The target is Toxin PIN from Treponema: MGIRKLHRLFGENMKALIDTNILLDVILCREPHLAQSKRVLQCCESLVDGYIAVHTFSNMFYILHELEDFSVDECRNTFNKLLYVFDVAGLGRREIVSAVNNILFDDLEDSMQNEASVSSSLDYIVTRNKSDFEKSSIPAVSPEEFLMLVHSKS

The starting design is a 65-residue minibinder: SEAEEIIRYMRRAAKLLFLAGDTSSGFHQWFMANYLALEELSQAELEEVLEKYSDEIEDVVRRSR

Modelled complex:
């Protein structure tokens, strides 16, 4: 079964970067956001091609292990579960050079998520903090807006 | 690369089989055993796996629409 047949069989899904905080909402059961963030991740189980930026794994490891007292093995299990569902939006030298030099972003981690999204040709960035991505060429959507977009296309 | 695109379609097929409750399917079992090492397979090896399981993959995609 070749790539042309796969394109015809599956068609195109919406491609979305999932912001680190939405992942943490679910992993850490953070209220009041848990229910809505969980629905966002559930869309990535079939309807949406969900992406996690490569550096987000390092950020999550620090937060889970150093701040939330997860063991290393608990982090491994969590990350393997994410890798089953999500693809990874990569960052190479070109993306890092662009991210570091983009003065429109005050948070370099957000700048790196932006560059990963651009490089992977993603359609949306899903975040609770749309203002952090206001200068991105990739549209930022809230969890609520994202769920409305997915519902309107199904 | 085409190999990377194939891996993404394999992930979509495995997710659809899981949601359909077909976790005993041959492809789903293969994917669960191999998903952490897919990048070690050549494009030809990936295409061979897809051909082996083509009927169940086509069926689950059609049922999911």
């Amino acid at each position: 079964m070749g790539i042309r047949k796969l394109h015809r069989l599956f068609g195109e899904n919406m491609k979305a970067l999932i912001d680190t905080n939405i992942l943490l909402d679910v992993i850490l059961c953070r209220e009041p956001h848990l229910a809505q963030s969980k629905r966002v991740l559930q869309c990535c189980e079939s309807l949406v091609d969900g992406y996690i930026a490569v550096h987000t794994f390092s950020n999550m490891f620090y937060i889970l292990h150093e701040l939330e007292d997860f063991s290393v093995d608990e982090c491994r299990n969590t990350f393997n579960k994410l890798l089953y569902v999500f693809d990874v939006a990569g960052l190479g030298r070109r993306e890092i050079v662009s991210a570091v030099n983009n003065i429109l972003f005050d948070d370099l981690e957000d700048s790196m998520q932006n560059e990963a999204s651009v490089s992977s040709s993603l359609d949306y960035i899903v975040t609770r903090n749309k203002s952090d991505f206001e200068k991105s060429s990739i549209p930022a959507v809230s969890p609520e807006e994202f769920l409305m977009l997915v519902h309107s296309k199904s | 690369s085409e190999a990377e695109e194939i891996i993404r379609y394999m992930r979509r097929a495995a997710k659809l089989l899981f949601l359909a409750g077909d976790t005993s399917s041959g492809f789903h079992q293969w994917f669960m055993a191999n998903y952490l090492a897919l990048e070690e397979l050549s494009q030809a090896e990936l295409e061979e796996v897809l051909e082996k399981y083509s009927d169940e993959i086509e069926d689950v995609v059609r049922r999911s629409r």

The site has two neighbouring patches. One is the target's N-terminal helix, where I3, L6, H7, L9 and F10 face binder helices 1 and 3. The other surrounds target L83, Y84 and V85, which meet binder helices 1 and 2 and the loop after helix 2. The acidic target residues E45, D49 and D87 lie close by. All structures and outcomes here are computed rather than measured, so real binding may differ. Substitutions are always in the binder, and each mutant is compared with its parent, the best design up to that point.

R12Q+R65F is predicted to bind more weakly than the starting design. In the parent, R12 on helix 1 hydrogen-bonds to target N13 and the backbone of F10 and G11, while the binder's terminal R65 bonds to the backbone of target L9. The mutant cannot be placed reliably, so its contacts are unknown, and this pair alone does not show which substitution is responsible.

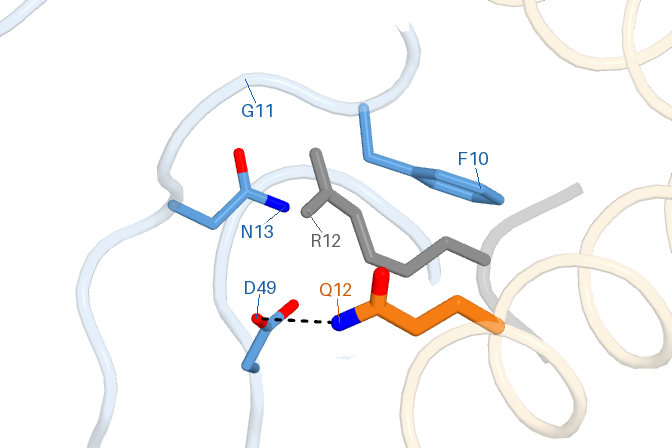
R12Q beside target F10, G11, N13 and D49, with the old side chain in gray, the new one in orange and target residues in blue. Each close-up shows one of several predicted models, with close polar atoms joined by dashes; the text counts only contacts that most of the models share.

Y9D+L19A leaves predicted binding about the same, and the parent stays. Binder Y9, on helix 1, lies against target I3, L6, H7 and F10 and hydrogen-bonds to H7; aspartate reaches only L6 and F10. Alanine gives up L19's faint contact with target E45 and S46. Binder I6 now meets target I3, but binder A13 and I57 lose target F10. The contacts do not explain why these losses cost so little.

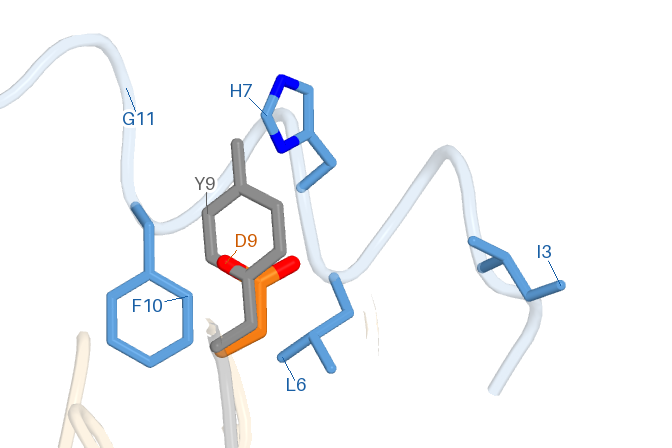
Y9D with target I3, L6, H7, F10 and G11.

D22E is predicted to bind more tightly and is carried forward. Neither side chain at this loop position has a stable contact with the target. Elsewhere, binder R11 gains contact with target F86 and binder K15 with target Y84, while binder R8 loses its salt bridge to target D87. Any benefit is presumably indirect, perhaps through how helix 1 sits.

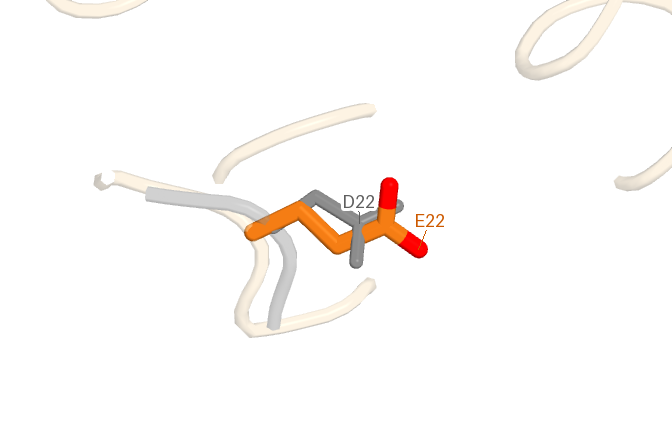
D22E, with no target residue near enough to draw.

With E51W, predicted binding is much weaker. E51 on helix 3 hydrogen-bonds to the backbone of target M1, whereas tryptophan only grazes that residue. Binder K15 also loses contact with target Y84. The bulky ring seems to remove a polar interaction without finding a surface to cover in return.

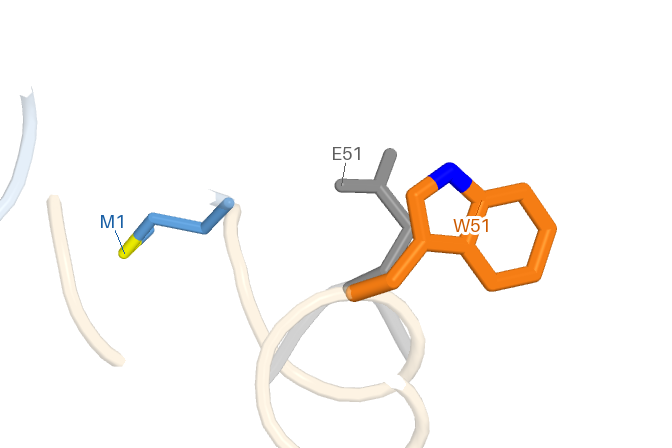
E51W next to target M1.

Y9H+Y35W is predicted to bind far more weakly. The pair alters both patches at once: binder Y9 covers the target's N-terminal helix, and binder Y35, in the loop after helix 2, rests on target L83 and Y84 and hydrogen-bonds to the backbone of N80. No dependable model of the complex emerges, and the two effects cannot be separated.

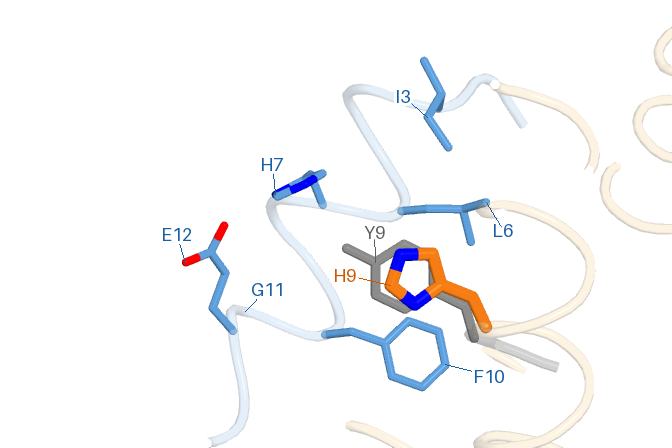
Y9H among target I3, L6, H7, F10, G11 and E12.

R12Q on its own makes predicted binding much weaker. In this parent, the arginine has a salt bridge to target D49 as well as its hydrogen bonds to F10, G11 and N13. Glutamine still touches F10 and hydrogen-bonds to D49, but loses the rest. A shorter, neutral amide probably cannot span the partners that a charged guanidinium group serves together.

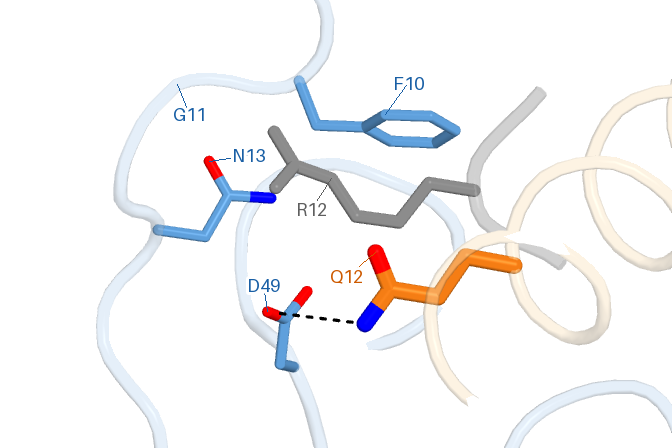
R12Q with target F10, G11, N13 and D49.

The L19M mutant is predicted to bind more weakly. Leucine on helix 1 rests against target E45, while methionine only brushes E45 and S46. Binder R8 regains its salt bridge to target D87, but binder K15 loses target Y84. Since alanine here was tolerated alongside Y9D, looser contact at position 19 is not a sufficient explanation.

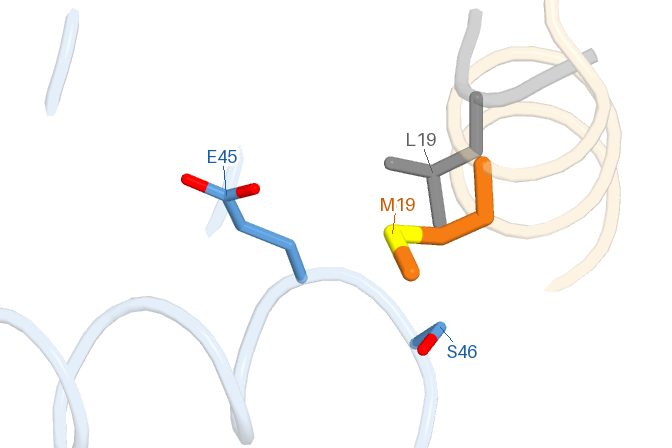
L19M beside target E45 and S46.

Predicted binding is far weaker for K15Y. From helix 1, the binder's lysine hydrogen-bonds to the backbone of target C44 and V85 and lies along E45, Y84 and V85. The mutant's placement is uncertain. A slender side chain with an ammonium tip suits backbone carbonyls, and a rigid aromatic ring is unlikely to bridge them in the same way.

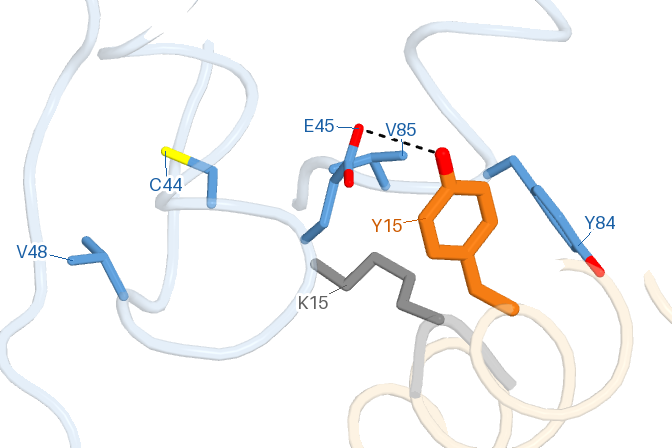
K15Y among target C44, E45, V48, Y84 and V85.

R8M is predicted to bind more weakly. Binder R8, on helix 1, touches target D49 and sits near the like charge of target K15. Methionine keeps the D49 contact and removes that repulsion, yet binder R12 loses its hydrogen bonds to target F10 and N13, and binder K15 loses target Y84. These neighbouring losses may outweigh the relief.

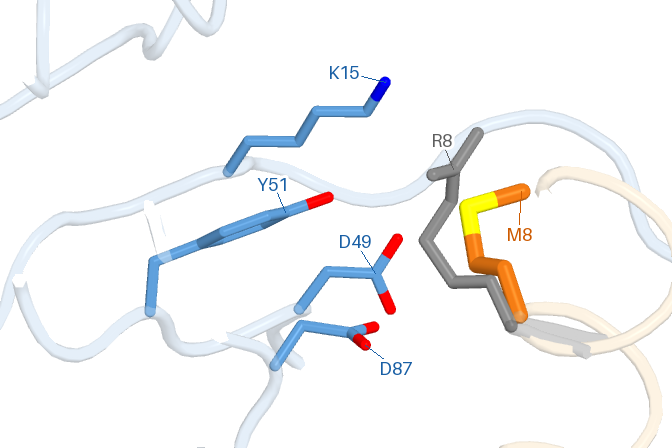
R8M with target K15, D49, Y51 and D87.

R11L gives much weaker predicted binding. In the parent, this helix 1 arginine runs along target Y84, V85 and F86 and forms a salt bridge with D87. Leucine is nonpolar but has neither the reach nor the charge, which may account for the loss, although the mutant's modelled position is too uncertain to confirm it.

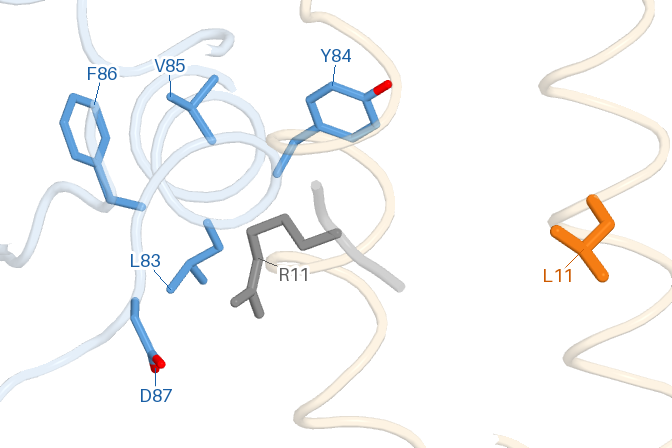
R11L laid onto the parent's pose, with target L83, Y84, V85, F86 and D87.

For M32W, predicted binding is weaker. Both side chains contact target Y84 from helix 2, so the larger ring finds no new partner. Binder R11 trades its close fit against target Y84 and V85 for hydrogen bonds to the backbone of V85 and F86, and binder K15 loses Y84. The added bulk may disturb the arrangement around that tyrosine.

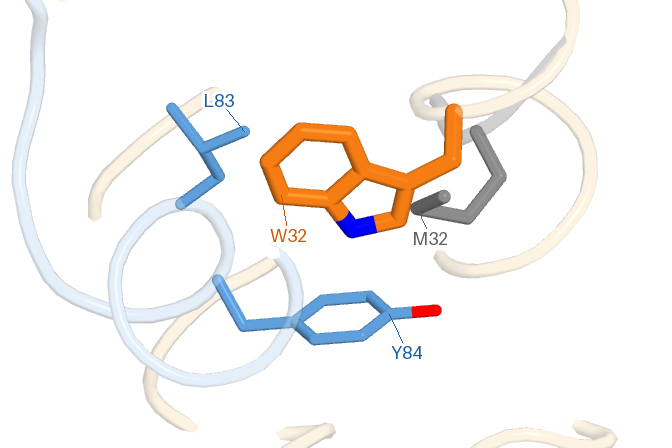
M32W near target L83 and Y84, with the parent binder laid onto the new pose.

Y9M is predicted to bind much more weakly. Methionine keeps contact with target L6, H7 and F10 but loses I3 and the hydrogen bond to H7, and binder R11 parts from target F86. These changes do not readily explain so large a drop, because aspartate lost more in Y9D+L19A without an evident penalty.

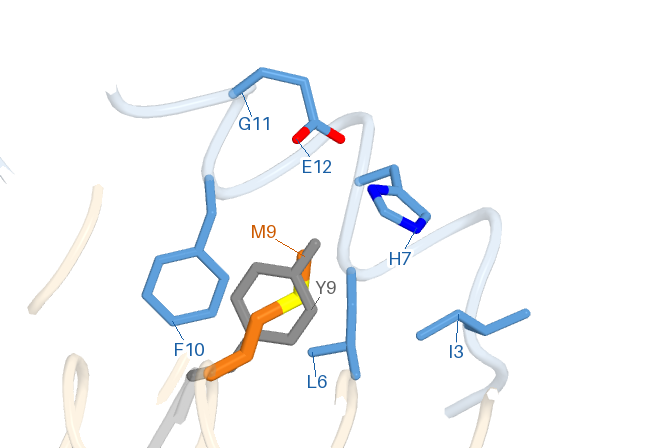
Y9M among target I3, L6, H7, F10, G11 and E12.

With E5Y+A13L, predicted binding is far weaker. Both positions are on helix 1, where E5 contacts target I3 and A13 sits against target F10. Larger side chains could crowd the target's N-terminal helix, but the mutant has no trustworthy placement and neither substitution is tested alone.

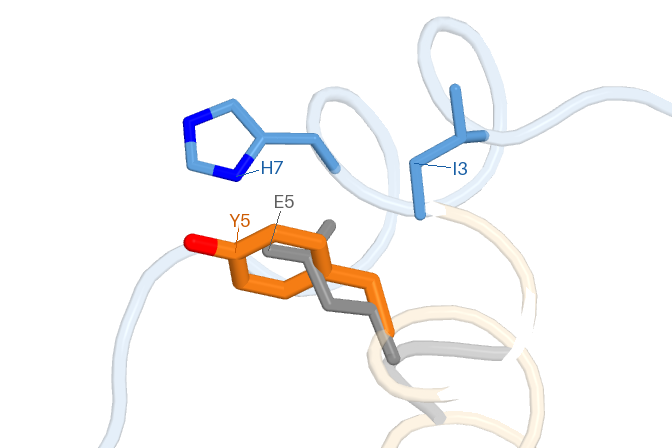
E5Y beside target I3 and H7.

F18K is predicted to bind more tightly, and it joins D22E in the parent. Phenylalanine on helix 1 hardly reaches target Y84, whereas lysine lies against it, as its flexible chain allows. Binder R8 also comes into contact with target D87 and is no longer close to the like charge of target K15. Either change could contribute.

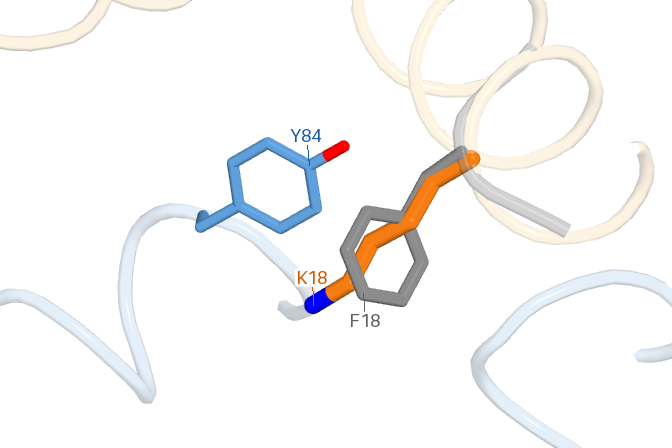
F18K next to target Y84.

Y9V makes predicted binding weaker than that of the new parent. Valine touches target I3, L6 and F10 but has no contact with H7. Binder A13 loses target F10, and binder R8 exchanges target D87 for a hydrogen bond to Y51. Reduced coverage of the helix may matter, though the tolerated Y9D+L19A pair argues against a simple size rule.

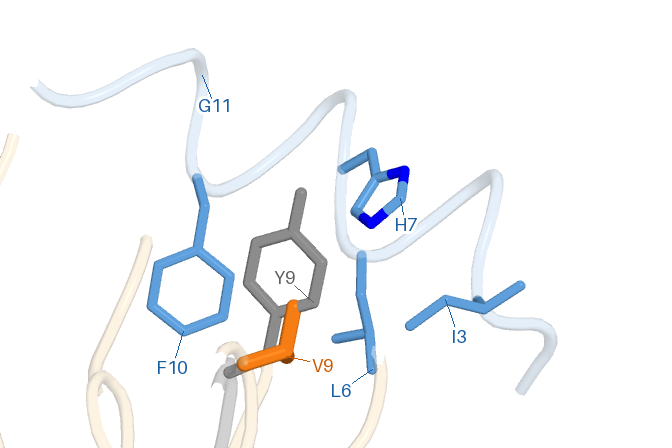
Y9V with target I3, L6, H7, F10 and G11.

M32G+E47L is predicted to bind about as tightly as the parent and is not kept. Glycine on helix 2 retains only a trace of methionine's contact with target Y84, and binder A14 and K18 lose their contacts with it too. Position 47 on helix 3 skims target M1 either way. M32 therefore looks dispensable, unless E47L compensates for it.

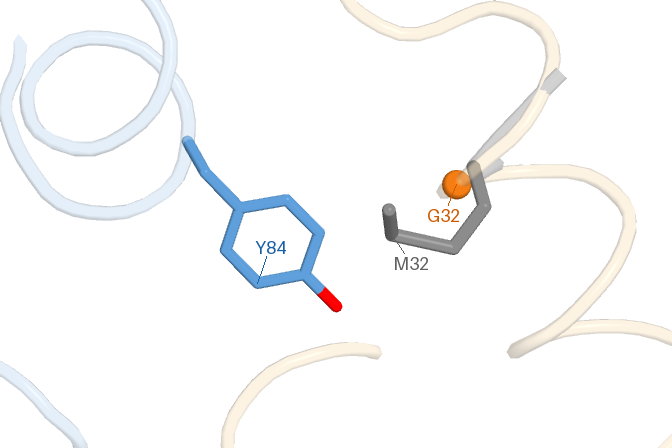
M32G beside target Y84.

Y9F leaves predicted binding essentially unchanged, so tyrosine stays. Phenylalanine covers the same target residues, I3, L6, H7 and F10, without the hydrogen bond to H7. Because the two side chains differ only by a hydroxyl, that bond appears to add little.

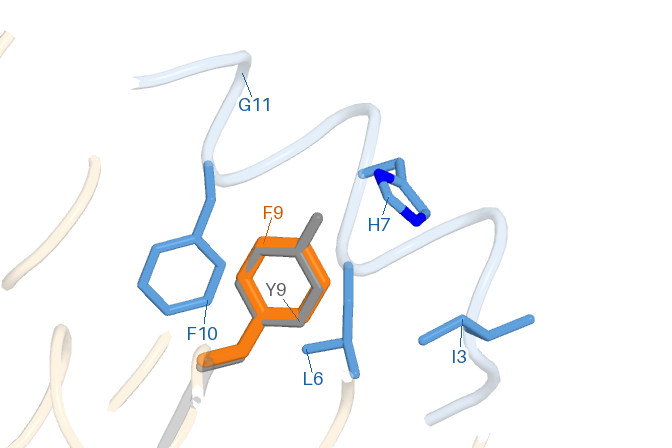
Y9F with target I3, L6, H7, F10 and G11.

Predicted binding is stronger with A14S+D59S, and both substitutions are carried forward. A14 on helix 1 already hydrogen-bonds to target Y84 through its backbone; serine keeps that bond, adds one from its hydroxyl and fits against the tyrosine. The backbone of binder K15 also gains a bond to Y84, while binder H28 loses one. Position 59 on helix 3 has no lasting target contact before or after, so S14 is the likelier contributor, though it is not isolated.

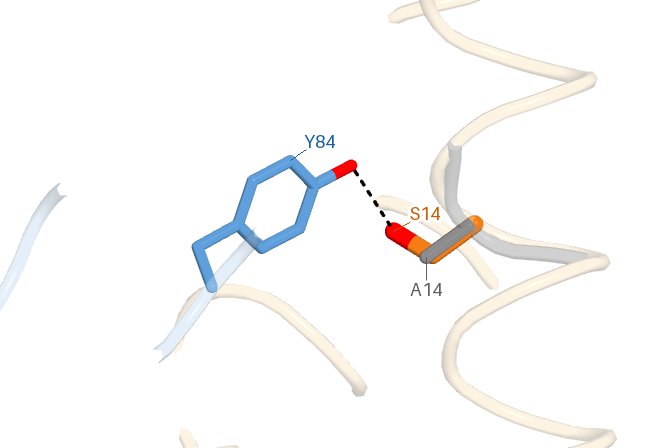
A14S next to target Y84.

S14Y is predicted to bind much more weakly. The new ring still touches target Y84, but both hydrogen bonds from position 14 disappear. Binder K15 loses its contacts with Y84, and binder Y35 loses its bond to the backbone of target N80. A space that accepts alanine or serine is probably too tight for tyrosine.

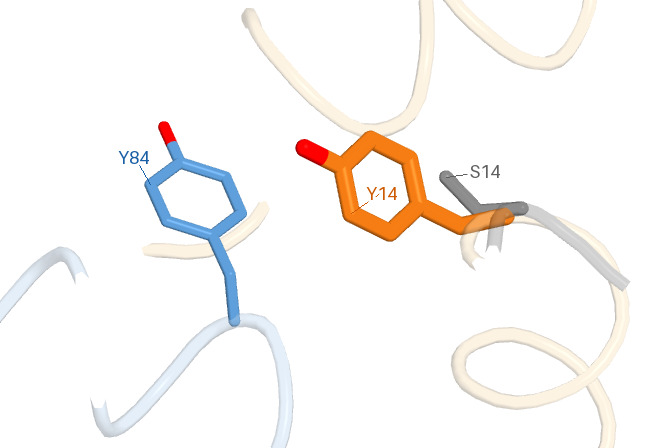
S14Y next to target Y84.

The best design is A14S+F18K+D22E+D59S, which has a confidently modelled interface and is predicted to bind far more tightly than the start: SEAEEIIRYMRRASKLLKLAGETSSGFHQWFMANYLALEELSQAELEEVLEKYSDEIESVVRRSR

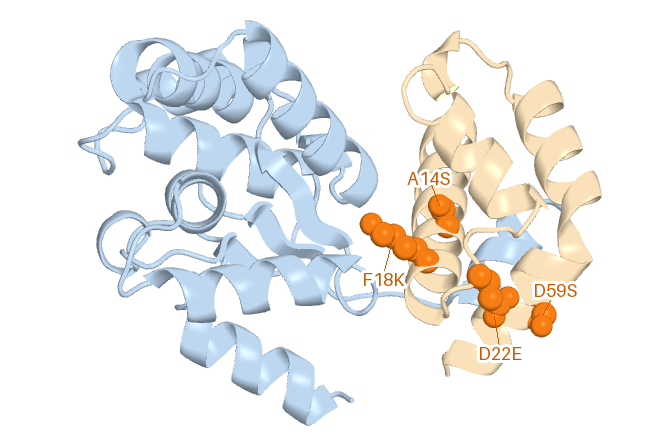
The whole final complex, with the target in pale blue, the binder in pale orange and side chains that differ from the start as orange spheres.

The predictions favor a binder whose first helix spans both patches and offers long, positively charged side chains to the polar groups around them. Binder R12 engages target F10, G11, N13 and D49, binder K15 bridges the backbone of target C44 and V85, and binder R11 lies against target Y84. The uncharged replacement tried at each greatly weakens predicted binding. Replacing binder R8, which pairs with target D87 in the best design, carries a smaller penalty.

Around target Y84, the predictions favor a small residue at binder position 14, with serine able to hydrogen-bond, and lysine over phenylalanine at 18. Binder F31, Y35 and L36 complete that patch, though none is tested alone. Against the target's N-terminal helix, tyrosine and phenylalanine serve about equally at binder position 9, while methionine and valine fare worse and aspartate is seen to be tolerated only in company with L19A. Binder L19 and E51 are worth keeping, as is E22 despite its lack of direct contact. The main things to avoid are stripping the positive charges from helix 1 and placing large aromatic residues at binder positions 14, 15, 32 or 51.